The target is a transcription regulator PadR N-terminal domain-containing protein.

Target sequence: MSIGHTLLGLLESGPRHGYDLKRAFDEKFGHDRPLHYGQVYSTMSRLLKNGLVVVDGIEAGGGPERKRYAITDEGITDVQRWLATPEKPEPYLQSTLYTKVVLALLTHRDAADILDTQRSEHLRSMRILTDRKRKGDLADQLICDHALFHLEADLRWLELTAARLDKLREAVTR

Starting binder: KTRMEKSAEHANEFFEAAKAQGFPIPPEEIDAFMFKVEKFADNTDTDDEEEMRAATLSLFKEVFGIELELN

Co-folded model of the target and the binder:
Amino acid sequence: MSIGHTLLGLLESGPRHGYDLKRAFDEKFGHDRPLHYGQVYSTMSRLLKNGLVVVDGIEAGGGPERKRYAITDEGITDVQRWLATPEKPEPYLQSTLYTKVVLALLTHRDAADILDTQRSEHLRSMRILTDRKRKGDLADQLICDHALFHLEADLRWLELTAARLDKLREAVTR
Amino acid sequence: KTRMEKSAEHANEFFEAAKAQGFPIPPEEIDAFMFKVEKFADNTDTDDEEEMRAATLSLFKEVFGIELELN
Repeated sequence: MSIGHTLLGLLESGPRHGYDLKRAFDEKFGHDRPLHYGQVYSTMSRLLKNGLVVVDGIEAGGGPERKRYAITDEGITDVQRWLATPEKPEPYLQSTLYTKVVLALLTHRDAADILDTQRSEHLRSMRILTDRKRKGDLADQLICDHALFHLEADLRWLELTAARLDKLREAVTR
Repeated sequence: KTRMEKSAEHANEFFEAAKAQGFPIPPEEIDAFMFKVEKFADNTDTDDEEEMRAATLSLFKEVFGIELELN
């Protein structure tokens, strides 16, 4: 999962303080593992240095000072590029794919295209593994079969998710 | 690791300790605390982990008024 791209995407709905970003992240993406406070602020510091966010305001009215972050045009472009780039099919990919799909729905981007592009990348990897399996010894065959089973499971997940996009949109945009 | 990343890890340690010890942390003060941590990290000349931890703990006590028990 890319914490940086996810926090950027959450800022597309408007400027937020770090605490509100953490709450939004935990609500949508933090089911198994809430984001640590330090991760939010260190990530925002990096995004600020890279020009992907700016400080929209600092509250100082007699109380403690705190930053409000806003995404830049460069940040929006960076989110778009990340969403449009398929992930390498590797173990534990599911949380990143789910994050991309949900973020696309929240930012009014084409989640179906993300899933279709990812499916094509998975199929390409399966062809490579099938060729390697045919040319390999028993050890190669076992390693390839293990990887092929995982890619087949990912393909099934991609297909089911694509079929449920309308319902998922209703669930995450409430 | 940058100085901000190191200080943020210490802040996480202190938030977890406060939670474990039952201290309430006001949400709006979390942003303010982390802003002070960032200012420290940007202005410090030290890379000494213990000095950075001690400074972050001092900021934690200043903002939240909490005396943590640390191991």

All structures and effects here come from computational prediction, and none has been confirmed by experiment.

The first variant carries the binder mutations p.Met4Arg, p.Ala8Phe, p.Pro27Met and p.Ile30Thr, and the modelled interface deteriorates sharply. In helix 1, Arg4 trades packing on target Tyr41 and Ser42 for a hydrogen bond to target Ser45, although Phe8 reaches both abandoned residues. In helix 2, Thr30 keeps only Tyr37 of the three target tyrosines Ile30 touches (Tyr19, Tyr37, Tyr41). Lost hydrophobic packing may outweigh the gains, and the start remains the working design.

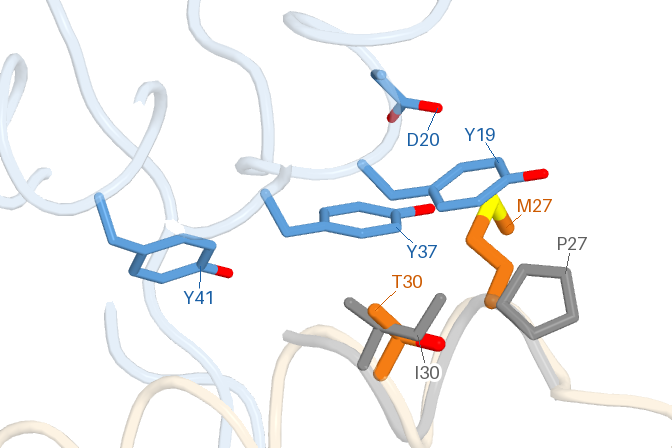
Close-up of p.Ile30Thr and p.Pro27Met with target Tyr19, Tyr37 and Tyr41, showing old side chains in gray, new ones in orange and target residues in blue. Dashes in these pictures mark polar contacts in a single prediction; a bond that most other predictions lack is treated as absent in the text.

Combining p.Ala8Asp with p.Glu28Ser is predicted to be strongly deleterious, and the binder cannot be placed reliably. Its Ala8 rests against target Gly38, a close fit that probably has little room for a charge.

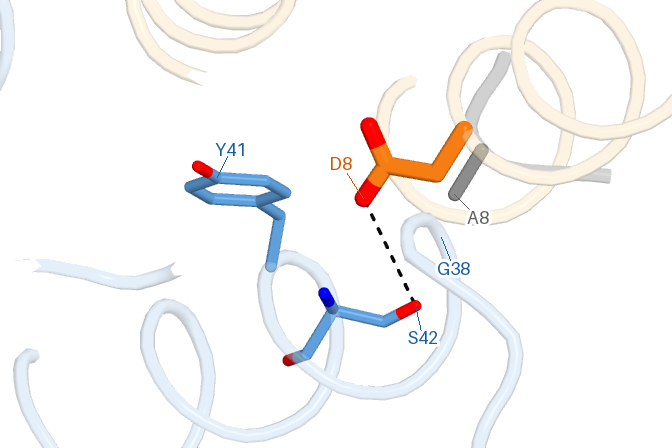
p.Ala8Asp beside target Gly38, Tyr41 and Ser42.

With p.Glu28Gln, p.Ile30Trp, p.Met34Trp and p.Glu38Asp, the modelled interaction gets much weaker and the binding mode is uncertain. Two tryptophans may crowd target Tyr41, while the shorter Asp38 may miss the salt bridge to target Lys67.

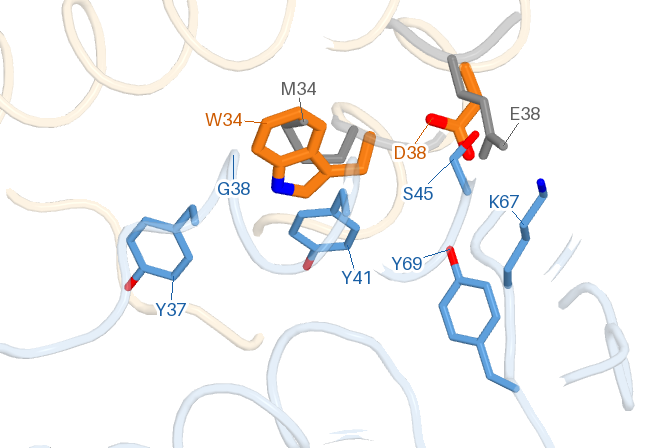
p.Glu38Asp and p.Met34Trp overlaid on the earlier pose, with target Tyr41 and Lys67.

The set p.Phe15Leu, p.Glu28Asp, p.Ala32Pro and p.Phe35Tyr is predicted to destabilize the complex severely, leaving no dependable arrangement. Proline could distort helix 2 where it meets target Pro64, and the phenylalanines being replaced pack against target Tyr37 and Ile58.

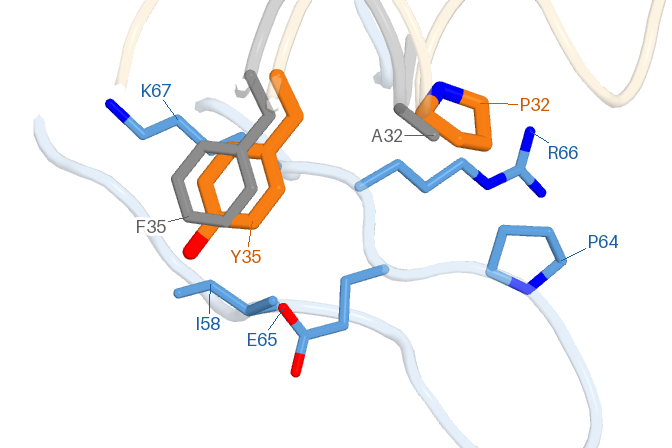
p.Phe35Tyr and p.Ala32Pro near target Ile58, Pro64 and Lys67.

Next come p.Pro27Gly and p.Glu28Tyr, and the modelled interface improves. Glu28 only grazes target Arg66, whereas Tyr28 packs against it and hydrogen-bonds to the backbone of target Pro64. Gly27 gives up most contact with target Tyr19, and binder Glu38 gains a hydrogen bond to target Ser45. The tyrosine is a plausible contributor, though untested alone. Both mutations enter the working design.

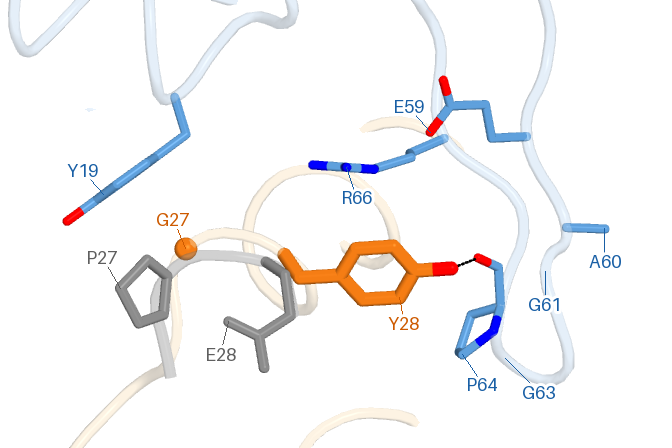
p.Glu28Tyr and p.Pro27Gly with target Tyr19, Pro64 and Arg66.

Adding p.Lys19Glu and p.Ala32Ser is predicted to be neutral. Binder position 19, in helix 1, has no persistent target contact either way. Ser32 adds hydrogen bonds to the backbone of target Pro64 and Glu65, but binder Glu38 loses its bond to target Ser45. Neither mutation is kept.

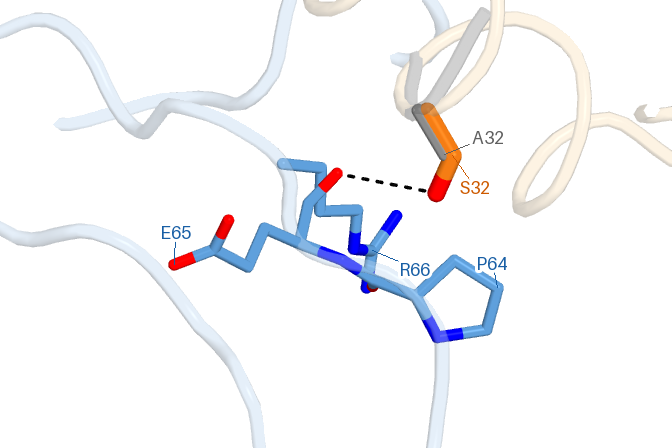
p.Ala32Ser beside target Pro64, Glu65 and Arg66.

Pairing p.Met4Phe with p.Lys19Glu makes the modelled interaction weaker. Phe4 retains target Tyr41 but exchanges Ser42 for Ser45, and binder Tyr28 loses its hydrogen bond to the target backbone. Either loss could contribute.

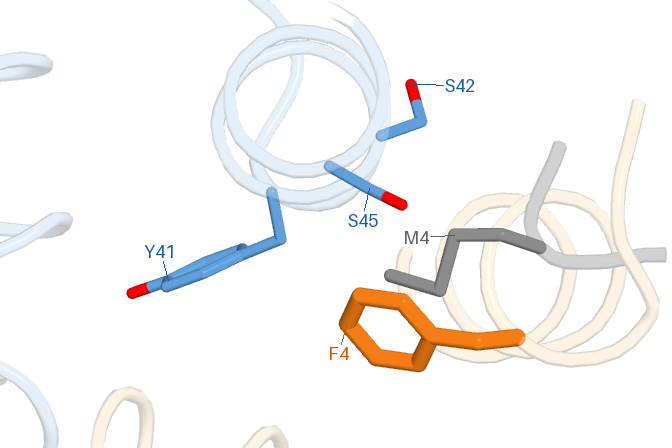
p.Met4Phe against target Tyr41, Ser42 and Ser45.

Under p.Met4Gln and p.Lys36Arg, the modelled interface deteriorates badly and the docking becomes unreliable. Binder Lys36 has no lasting target contact, so suspicion falls on putting a polar amide where methionine packs against target Tyr41.

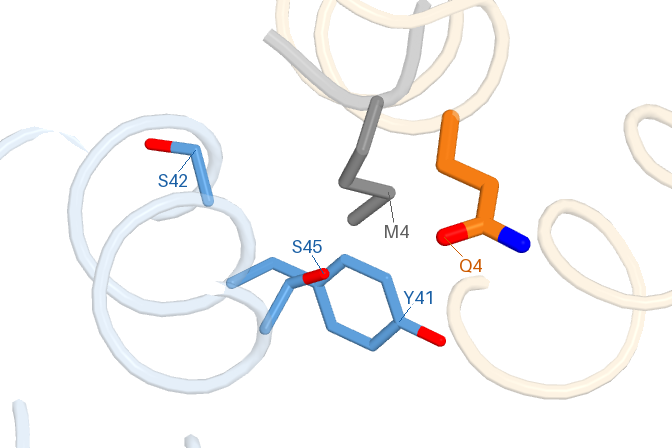
p.Met4Gln near target Tyr41, Ser42 and Ser45.

A variant with p.Met4Phe, p.Phe23Tyr, p.Ile25Leu and p.Glu29Gly is predicted to stabilize the complex. This time Phe4 covers target Tyr41, Ser42 and Ser45 together, although binder Glu38 loses its bond to Ser45. The other mutations, in the connecting loop and helix 2, make no steady target contact. Because Phe4 also appears in a weaker variant, these may help indirectly by adjusting how the helices sit. All four join the working design.

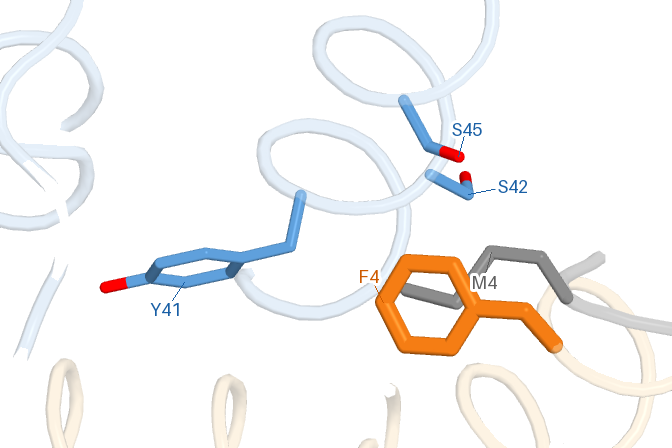
p.Met4Phe with target Tyr41, Ser42 and Ser45.

Introducing p.Ile30Met and p.Phe35His is predicted to be highly deleterious. Met30 no longer reaches target Tyr41, and His35 gains a hydrogen bond to target Glu65 but loses target Ile58. The polar gain apparently cannot replace the hydrophobic packing.

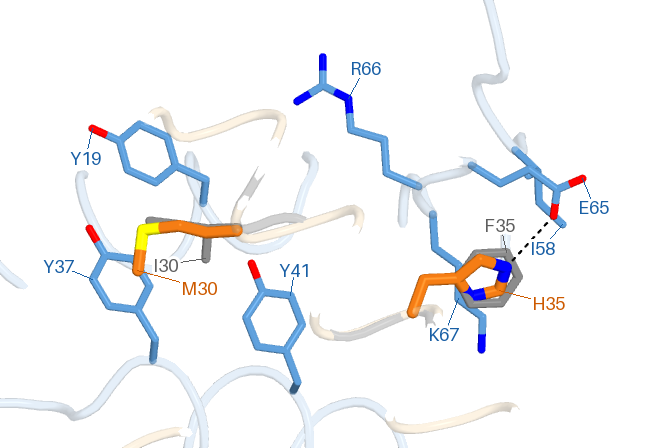
p.Phe35His and p.Ile30Met with target Tyr41, Ile58 and Glu65.

With p.Phe4Tyr, p.Tyr28Thr, p.Met34Ser and p.Phe35Tyr, the modelled interaction gets far weaker, and no trustworthy placement emerges. Threonine and serine are probably too short to reproduce the contacts of Tyr28 with target Pro64 and Arg66, or of Met34 with target Tyr41.

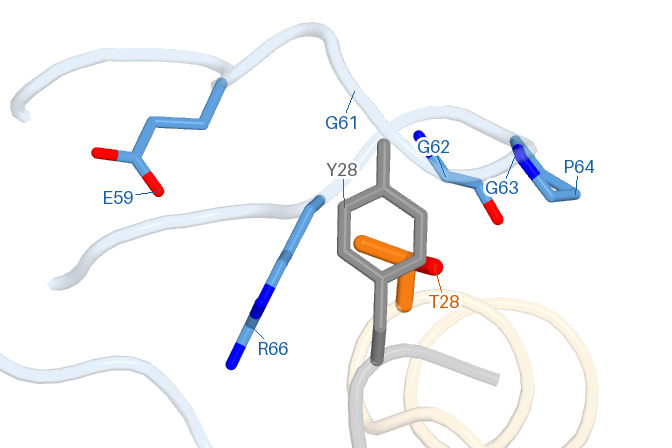
p.Tyr28Thr near target Pro64 and Arg66.

The pair p.Asn12Tyr and p.Ala32Met is predicted to destabilize the complex greatly, with the binder's position left unresolved. Asn12, in helix 1, packs on target His36 and hydrogen-bonds to the backbone of target Gly38, a geometry tyrosine is unlikely to match. Methionine may also be too large beside target Pro64.

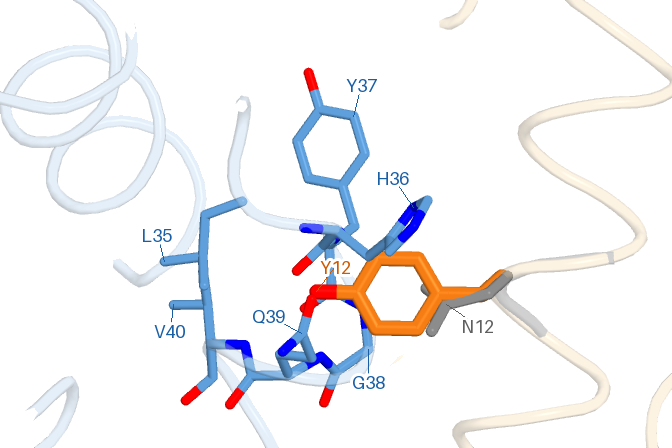
p.Asn12Tyr overlaid on the earlier pose, with target His36, Tyr37 and Gly38.

Together, p.Ala8Val, p.Asn12Tyr, p.Glu38Arg and p.Lys39Phe make the modelled interface deteriorate steeply, again without a credible docking. Both residues facing target Gly38 grow. The salt bridges in helix 2 also lose their charge pairing: Arg38 would be expected to repel target Lys67, and Phe39 offers no charge to target Glu65.

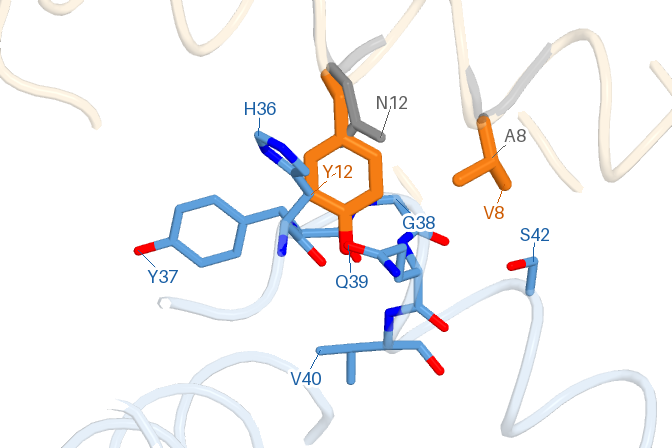
p.Asn12Tyr and p.Ala8Val overlaid on the earlier pose, around target His36 and Gly38.

The combination p.Gly27Leu, p.Ile30Phe, p.Asp31Ser and p.Phe35Ala is predicted to be very deleterious and yields no convincing complex. Asp31 hydrogen-bonds to the backbone of target Gly18 and Tyr19 and to the side chain of target Tyr41, and forms a salt bridge with target Arg66. Serine is unlikely to sustain that network, and Ala35 also gives up an aromatic packing surface.

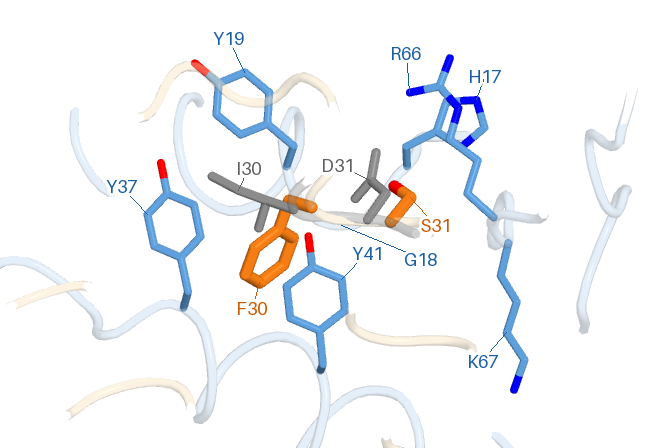
p.Asp31Ser and p.Ile30Phe overlaid on the earlier pose, with target Gly18, Tyr19, Tyr41 and Arg66.

For p.Phe4Leu, p.Glu16Tyr, p.Ile30Val and p.Asp31Tyr, the modelled interaction gets substantially weaker and the binder's orientation is in doubt. Tyr31 puts a bulky neutral ring in the carboxylate's site, while Leu4 and Val30 probably offer less surface to target Tyr41.

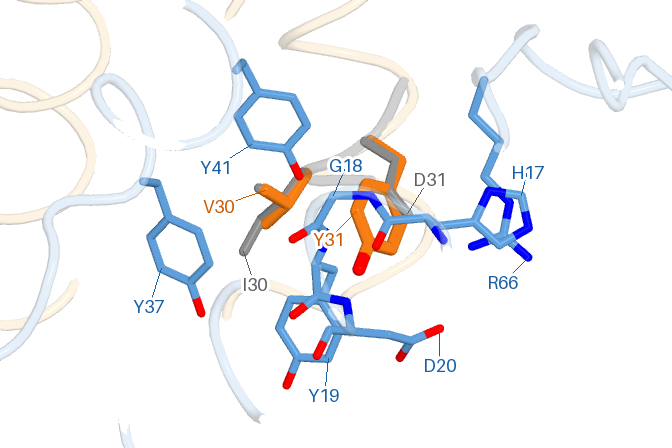
p.Asp31Tyr and p.Ile30Val overlaid on the earlier pose, with target Tyr19, Tyr41 and Arg66.

With p.Asn12Asp, p.Gly27Ser, p.Asp31Glu and p.Lys36Thr, the modelled interface deteriorates markedly. Asp12 adds a hydrogen bond to the backbone of target Tyr37, and Ser27 packs on target Tyr19. Glu31, however, keeps the salt bridge to target Arg66 while losing its bonds to target Gly18, Tyr19 and Tyr41. Binder Ile30, Phe35 and Lys39 also shed contacts, suggesting that length matters at position 31 as well as charge.

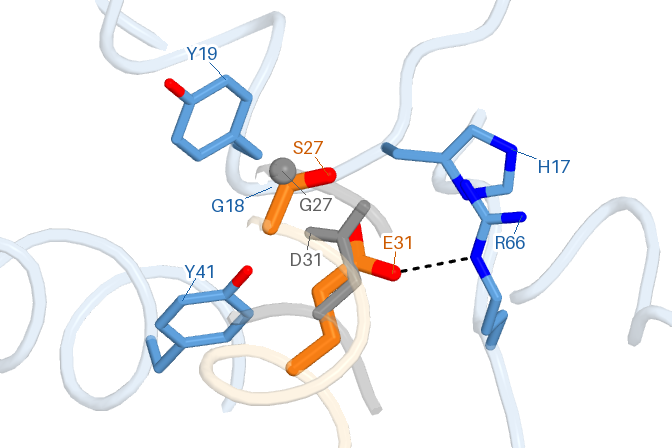
p.Asp31Glu and p.Gly27Ser with target Gly18, Tyr19, Tyr41 and Arg66.

Applying p.Thr2Asp, p.Glu5Ile, p.Ala32Thr and p.Phe35Leu is predicted to be deleterious. Positions 2 and 5 touch the target faintly at most, and Thr32 adds a hydrogen bond to the backbone of target Glu65. Leu35 picks up target Arg66 but, like histidine, misses target Ile58, which may explain the decline.

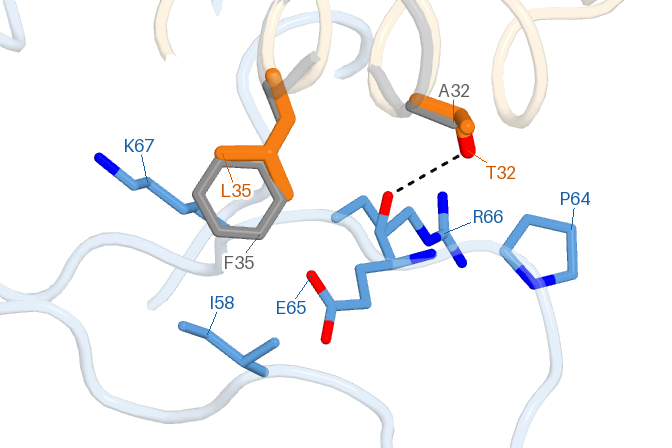
p.Phe35Leu and p.Ala32Thr with target Ile58, Pro64 and Glu65.

The best design therefore carries p.Met4Phe, p.Phe23Tyr, p.Ile25Leu, p.Pro27Gly, p.Glu28Tyr and p.Glu29Gly. Its interface is confidently modelled and predicted to be far better than the starting one.

Final binder: KTRFEKSAEHANEFFEAAKAQGYPLPGYGIDAFMFKVEKFADNTDTDDEEEMRAATLSLFKEVFGIELELN

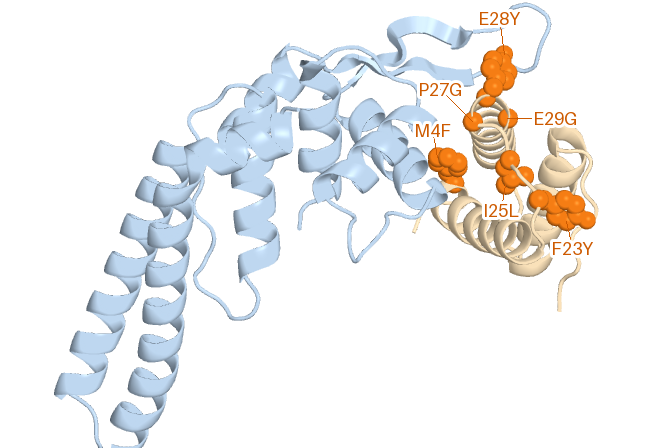
The whole final complex, with the target in pale blue, the binder in pale orange and side chains that differ from the start as orange spheres.

On this target, the predictions favor hydrophobic cover for the exposed tyrosines, supplied by binder Phe4, Phe15, Ile30 and Met34. They favor a short carboxylate at position 31, where aspartate joins the target backbone to target Tyr41 and Arg66. Binder Tyr28 suits target Pro64 and Arg66, Phe35 reaches target Ile58, and Glu38 and Lys39 complement target Lys67 and Glu65. Compact residues fit the close approaches: binder Ala8 and Asn12 at target Gly38, and alanine or serine at position 32 beside target Pro64.

Since the mutations always come in groups, the cautions are inferences. The predictions argue against bulk at those close approaches, replacing Asp31 or Ile30, breaking the charge pairs, and trading hydrophobic packing at positions 4 and 35 for an extra hydrogen bond.